A helical minibinder against a ParB/Sulfiredoxin domain

The starting design was a 94-residue minibinder that rested its first and third helices against a ParB/Sulfiredoxin domain-containing protein from Erysipelotrichales. None of the binders described here was made or assayed; all structures and binding outcomes were computed.

Target sequence: MKIEAAALSEIQFKECAYPKTLKDSLKRIGLNFPIHVRKLRDGYQCVDGAKRLSAIQQILKEDPAFHKFQSIRILVVETARTAPPYHLHNHH

Starting binder sequence: SLRQKILGRINYIANNLPSFTQNLLDSGQVKSEAEKQYVADLIELYKSKLRYKLRKATSVEELKKVKKDVSELEDIMQEGSSDIHEKIEEKLKQ

Predicted structure:
Amino acid sequence: MKIEAAALSEIQFKECAYPKTLKDSLKRIGLNFPIHVRKLRDGYQCVDGAKRLSAIQQILKEDPAFHKFQSIRILVVETARTAPPYHLHNHH
Amino acid sequence: SLRQKILGRINYIANNLPSFTQNLLDSGQVKSEAEKQYVADLIELYKSKLRYKLRKATSVEELKKVKKDVSELEDIMQEGSSDIHEKIEEKLKQ
Repeated sequence: MKIEAAALSEIQFKECAYPKTLKDSLKRIGLNFPIHVRKLRDGYQCVDGAKRLSAIQQILKEDPAFHKFQSIRILVVETARTAPPYHLHNHH
Repeated sequence: SLRQKILGRINYIANNLPSFTQNLLDSGQVKSEAEKQYVADLIELYKSKLRYKLRKATSVEELKKVKKDVSELEDIMQEGSSDIHEKIEEKLKQ
């Protein structure tokens, strides 16, 4: 397990709704816990933290120079495996 | 394993507690070094209780309960409200 830093653009995630209070806390105190990601050949895929990433995305949309999220703390919890990717439901 | 993943999260809380509580002071959520230290002491105490529960857990069901408690502590810390001490005190009364 290793803590790294990544730009938002390097992290694939599904945009989702988040409470305004989450966005407010992220602006106030930053990201206290890393986003959990799977390492890809070219970047990362979010495993846990899509709401926080969606809120960070909006923060950066409103203020692209917002200092706390010029890099995002991530934890690599998986690497690419020999098992099929999620979007492949069958191998036939 | 699930146990090792939960332990890693508890250890991360412990390792990052000083910077977290400093962020609370810097953002005005706590008003003094004494309040900062009180919050840190409460979180350390509850974190130690969770580590003990993790050590005692013998089933997947028990591990999932500890995982939930860790997730709730992480959520309380990410919220970072001025009433954080009350939320941790309530967890300690369980």

The binder gathered around a target loop bearing F33, whose ring met Y12 and I13 from binder helix 1 and E74 and M77 from helix 3. Binder Q78 hydrogen-bonded to the backbone of the same loop. On an adjoining target helix, R28 lay against binder Q29 and hydrogen-bonded to the binder backbone at E79 and G80.

In the first candidate, binding after Y12L, N23W and E74V was predicted to be weaker than at the start. Binder Y12 had covered target I3, F33 and P34 and hydrogen-bonded to target R73, while N23, farther along helix 1, had only grazed target I29 and N32. The variant could not be placed reliably on the target. Leucine lacks both the ring and the hydroxyl of tyrosine, a plausible cost, although the other mutations may have contributed.

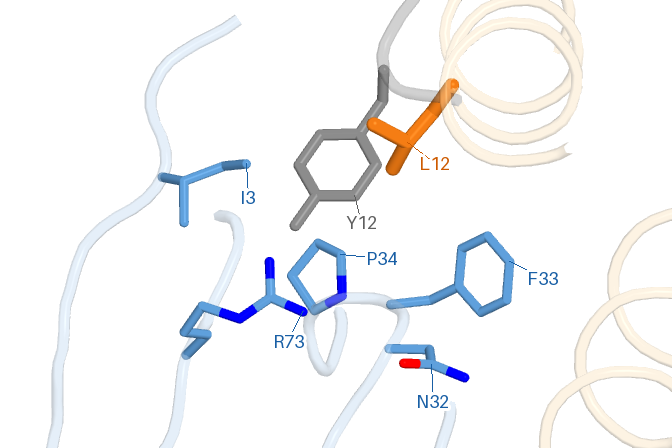
Y12L near target I3, F33, P34 and R73, with the old side chain gray, the new one orange and target residues blue. In every panel, a dashed line is a polar contact in that particular model; the text follows the consensus of the predictions, so the two can differ.

The binder bearing F20R and E79D was expected to hold the target less well than the starting design. Binder F20 had leaned on target N32, and E79 had engaged target R28 through its backbone. No dependable arrangement emerged for this candidate, so it can only be inferred that a charged arginine was a poor substitute for the nonpolar ring.

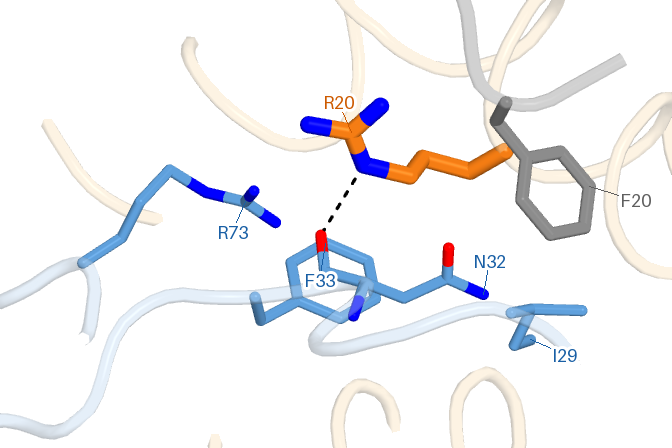
F20R beside target I29, N32, F33 and R73.

Introducing Y12N and I13T decreased the modelled affinity. Both original side chains had lain against target F33, and the position of the new complex was uncertain. Smaller, more polar residues probably gave that ring less nonpolar cover, though their separate effects were unknown.

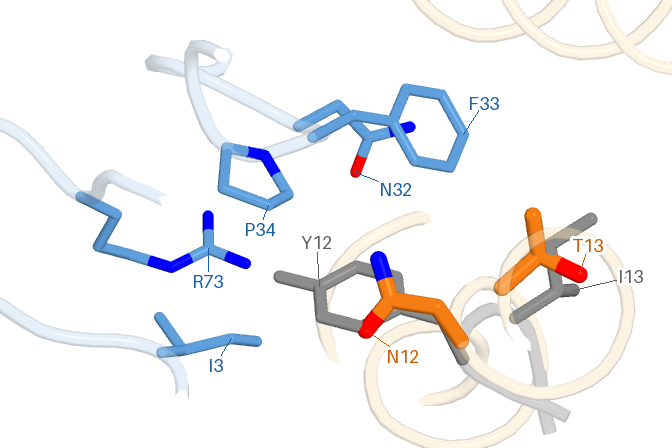
Y12N and I13T with target I3, F33, P34 and R73.

When I13A alone was introduced into the starting design, predicted binding improved greatly. Alanine still touched target F33, although binder F20 eased away from target N32. The branched isoleucine had probably crowded the target ring, whereas a methyl group let it settle against the helices. This candidate became the best design so far, and I13A was carried forward.

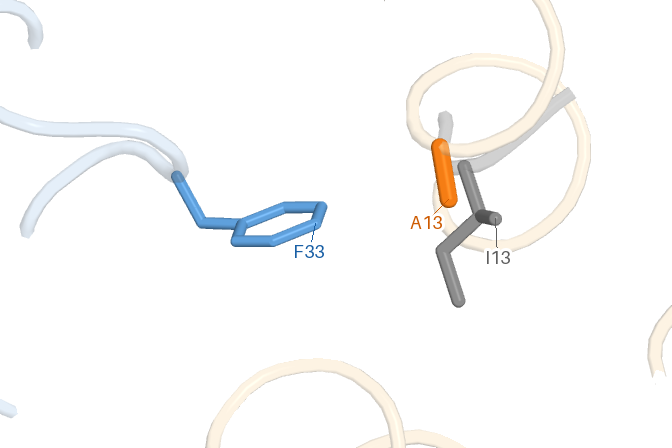
I13A next to target F33.

N23V, Q78F and E79Y together seemed to diminish computed affinity sharply. In the best design so far, binder N23 hydrogen-bonded to the backbone of target R28, Q78 to the backbone of target G30 and N32, and the E79 backbone to target R28. The candidate had no trustworthy placement. Exposed backbone groups need polar partners, and neither valine nor phenylalanine can replace an amide in that role, which may explain the loss.

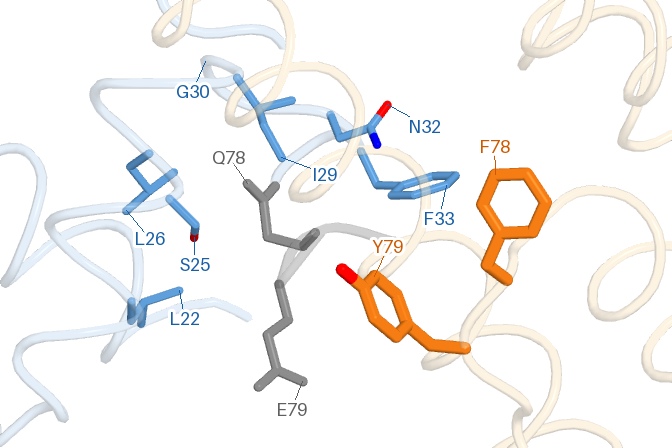
Q78F and E79Y, overlaid on the earlier design's pose, near target L22, S25, L26, G30 and N32.

Binding after K5I, G8S and R9Y, all in helix 1, was predicted to be much reduced. Binder position 5 lost its faint contact with target V77, and position 8 still only brushed target M1. Where R9 had rested on target M1 and H36, tyrosine lay against target H36 and L75 and hydrogen-bonded to the histidine. Binder F20 also returned to target N32. These contacts did not explain so large a decline.

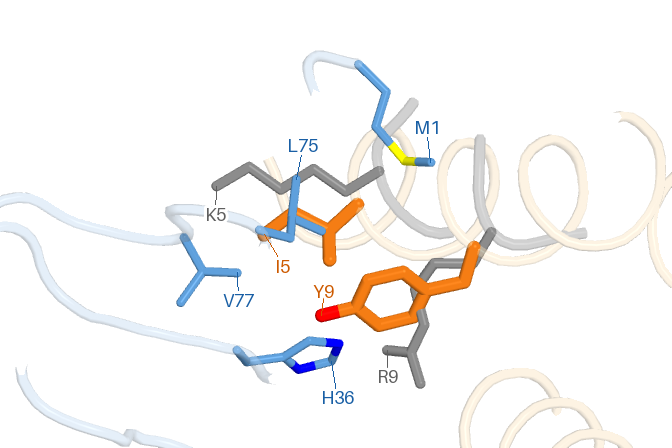
R9Y and K5I among target M1, H36, L75 and V77.

The binder bearing R9E and N16R was modelled as holding the target far less well than the best design so far. Binder R9 had contacted target M1 and H36, while N16 had just reached target N32. No reliable complex was obtained. Reversing the charge at position 9 may have been costly, as may putting a long, charged side chain beside the target loop.

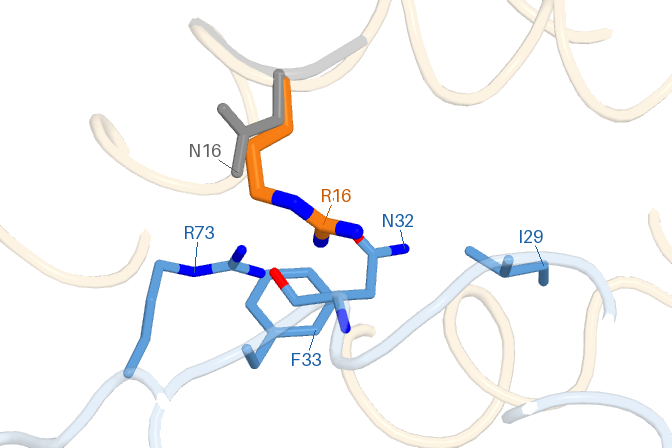
N16R, superimposed on the earlier design's pose, with target I29, N32, F33 and R73.

Introducing A13I, F20Y and E74F greatly decreased predicted affinity and left the binding geometry unresolved. Binder A13 and E74 had both bordered target F33, while F20 had lightly touched target I29 and N32. Restoring isoleucine undid the earlier favorable mutation and might have been enough by itself, though a ring at position 74 could have added to the crowding.

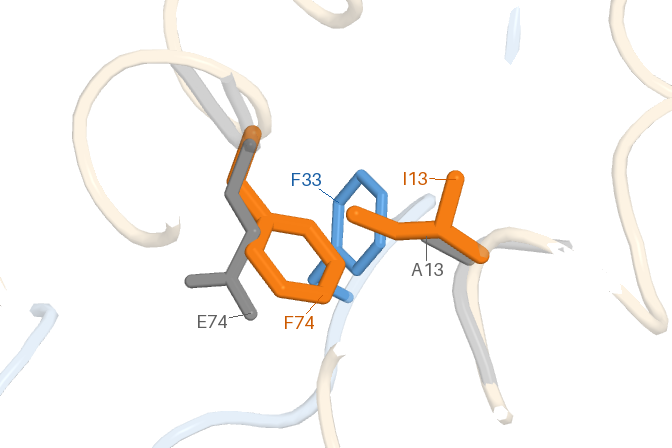
E74F and A13I around target F33, with the variant set onto the earlier design's pose.

When G8N, N16E and E79H were introduced, computed binding declined steeply. Binder G8 and N16 had made only glancing contact with target M1 and N32, respectively, and E79 had bonded to target R28 through backbone atoms that histidine also possesses. The candidate could not be positioned with confidence, and the old contacts offered no clear cause.

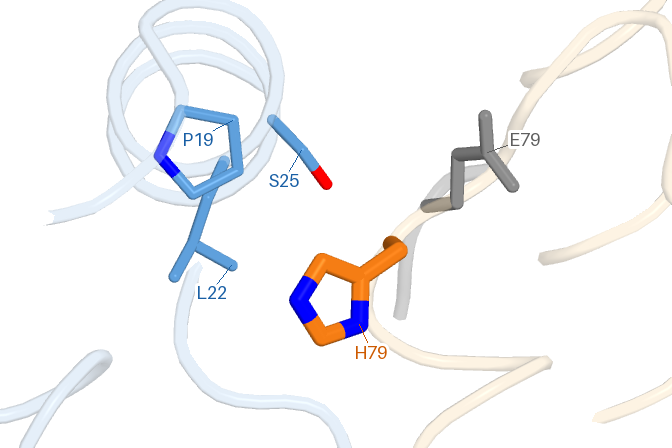
E79H near target P19, L22 and S25.

Q29Y with K64E enhanced affinity in the prediction. In the binder loop after helix 1, glutamine had simply rested against target R28, whereas tyrosine kept that contact and added a hydrogen bond. Tyrosine suits arginine because it offers both a broad aromatic face and a polar tip. Binder position 64 had no lasting target contact before or after, making Q29Y the likelier contributor, though it was not tried alone. Both mutations entered the best design so far.

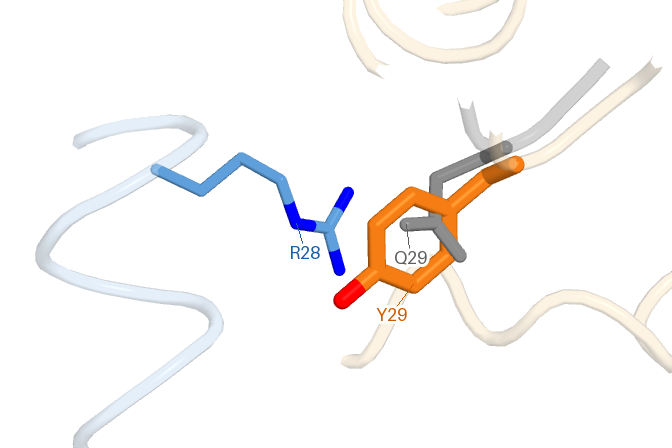
Q29Y alongside target R28.

Binding after K5Y, N16L and F20I was predicted to improve. Binder K5 had scarcely reached target V77, but tyrosine lay against both V77 and H36 and hydrogen-bonded to the latter. Binder N16, by now hydrogen-bonded to target N32, gave way to a leucine nestled against N32 and F33. Position 20 moved its contact from target I29 to F33. A fuller nonpolar enclosure of F33 probably helped, although the gain belonged to the three mutations jointly.

Elsewhere, binder R9 gained a salt bridge to target D48, Y12 a hydrogen bond to the target N32 backbone, and S27 one to target R28. Backbone hydrogen bonds from binder M77, E79 and G80 were lost. All three mutations were carried forward.

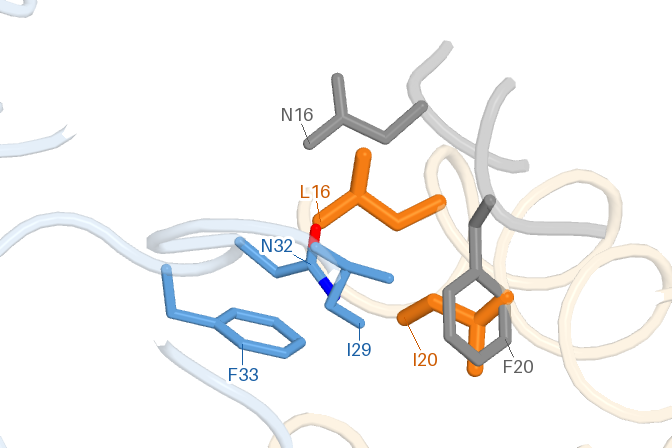
N16L and F20I with target I29, N32 and F33.

The binder bearing S27K and Q78N was expected to bind far more weakly than the best design so far, and it found no well-defined position. Binder Q78 had touched target L26 and hydrogen-bonded to target S25 and the backbone of G30 and N32. Asparagine carries the same amide on a chain one carbon shorter, and may have fallen short of these partners. Lysine also replaced the serine that had bonded to target R28, possibly setting like charges side by side.

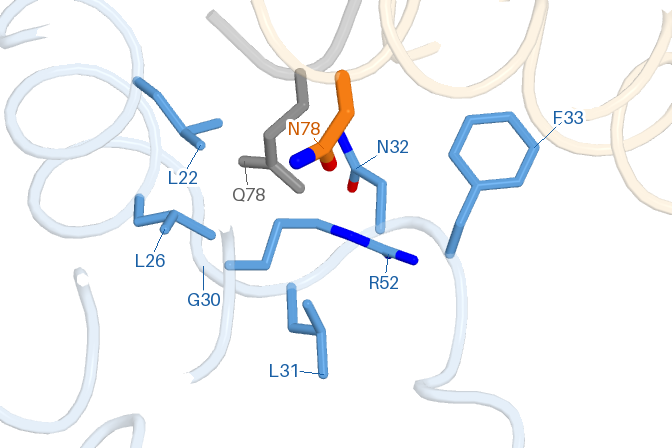
Q78N amid target L22, L26, G30, N32 and F33.

Introducing Y12F and E79N decreased the modelled affinity by a wide margin. Phenylalanine kept contact with target M1, F33 and P34, but lost target I3 and the hydrogen bonds to R73 and the N32 backbone. Binder position 79 traded packing and hydrogen bonding at target T21 for similar contacts at L22, and the salt bridge from binder D75 to target R52 disappeared. The missing tyrosine hydroxyl was a likely cause, though not separable from E79N.

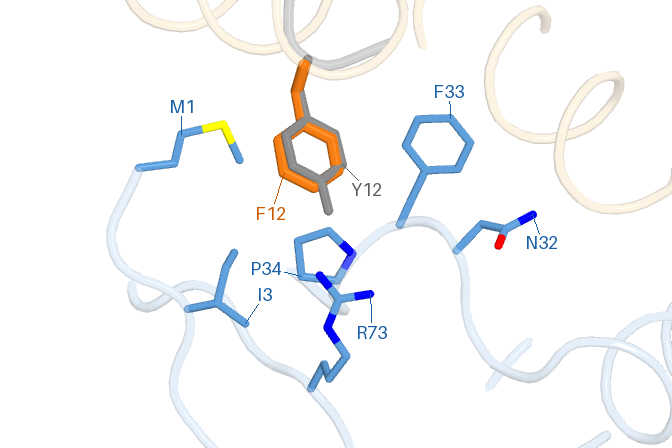
Y12F with target M1, I3, N32, F33, P34 and R73.

When D75P was introduced, predicted binding fell steeply. The aspartate in binder helix 3 had formed a salt bridge with target R52, whereas proline made no persistent contact. Hydrogen bonds from binder Y12, S27 and S71 to target R73, R28 and D48, respectively, also vanished. Proline cannot donate a helical backbone hydrogen bond, so distortion of the helix may have compounded the loss of charge.

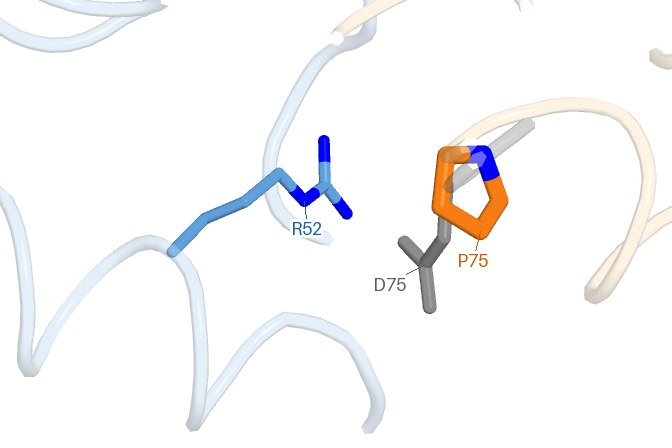
D75P opposite target R52.

Y12F with E74F diminished computed affinity, and the binder shifted on the target. Binder F12 retained only a slight touch on target F33, and A13 and I20 no longer sat against that ring. F74 still met it and removed a negative charge near target D48, but binder R9 now approached the like-charged target R52. Any electrostatic relief at position 74 was apparently outweighed, consistent with the Y12 hydroxyl helping to hold helix 1 in register.

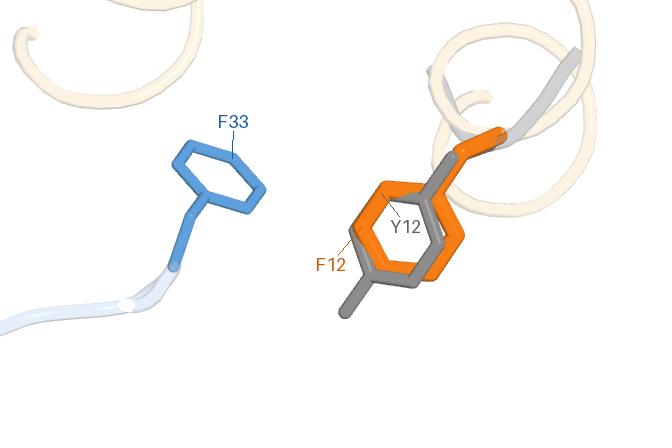
Y12F near target F33, with the old binder superimposed on the new pose.

Binding after R9L alone was predicted to be greatly reduced. Leucine preserved the contact with target H36 but could not form the salt bridge to target D48, and binder Y5 moved its packing from target H36 to L75. Nonpolar contact thus appeared insufficient here, in keeping with the earlier candidates that carried tyrosine or glutamate at this position.

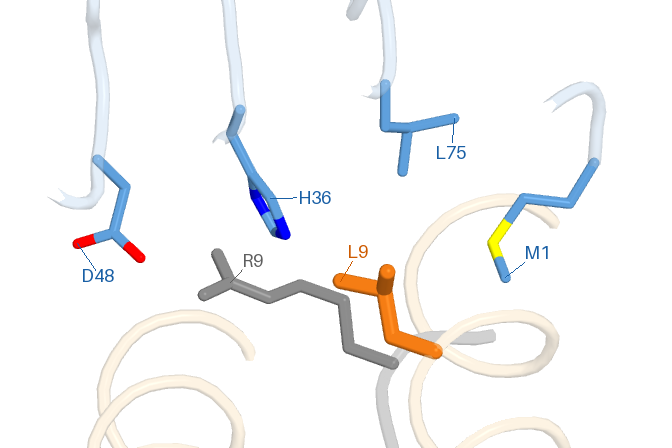
R9L among target M1, H36, D48 and L75.

The binder bearing Q4R, L25F and E35K was expected to hold the target about as well as the best design so far. These positions, in binder helices 1 and 2, made no sustained target contact in either form, which probably explained their tolerance of changes in size and charge. The mutations were not retained.

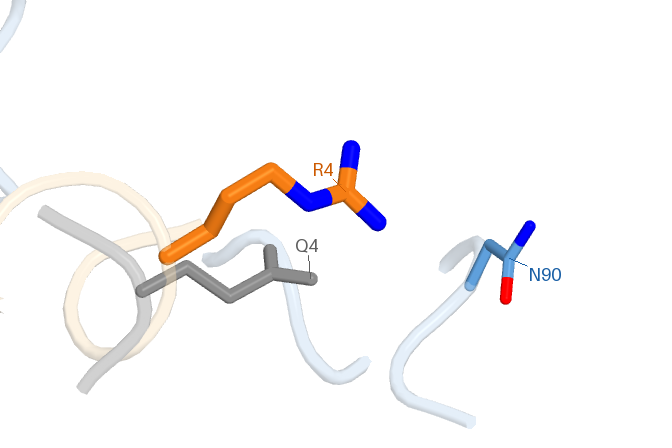
Q4R shown with target N90.

The best design overall carried K5Y, I13A, N16L, F20I, Q29Y and K64E. It was predicted to bind far better than the starting design, with a confidently modelled interface.

Final binder sequence: SLRQYILGRINYAANLLPSITQNLLDSGYVKSEAEKQYVADLIELYKSKLRYKLRKATSVEELEKVKKDVSELEDIMQEGSSDIHEKIEEKLKQ

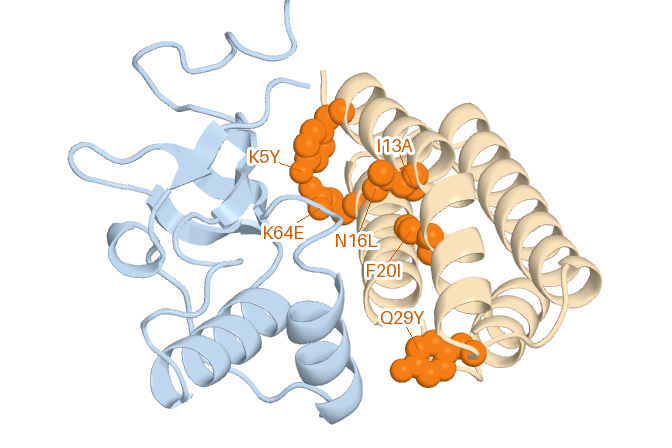
The whole final complex, with the target pale blue, the binder pale orange and side chains that differ from the start as orange spheres.

The predictions favored a binder that enclosed target F33 without crowding it, using a small alanine at position 13, aliphatic side chains at 16 and 20, and further cover from Y12, E74 and M77. They favored tyrosine where packing and hydrogen bonding could be combined: at binder position 12 against the target loop and R73, at 5 against target H36, and at 29 against target R28. Around this center, they favored a full-length glutamine at binder position 78 to reach the target backbone, arginine at 9 opposite target D48, and aspartate at 75 opposite target R52. The clearest things to avoid were a bulky residue at 13, loss of the positive charge at 9 and proline at 75. Combined mutations also argued against removing the hydroxyl at 12 and against shortening or replacing the amide side chain at 78.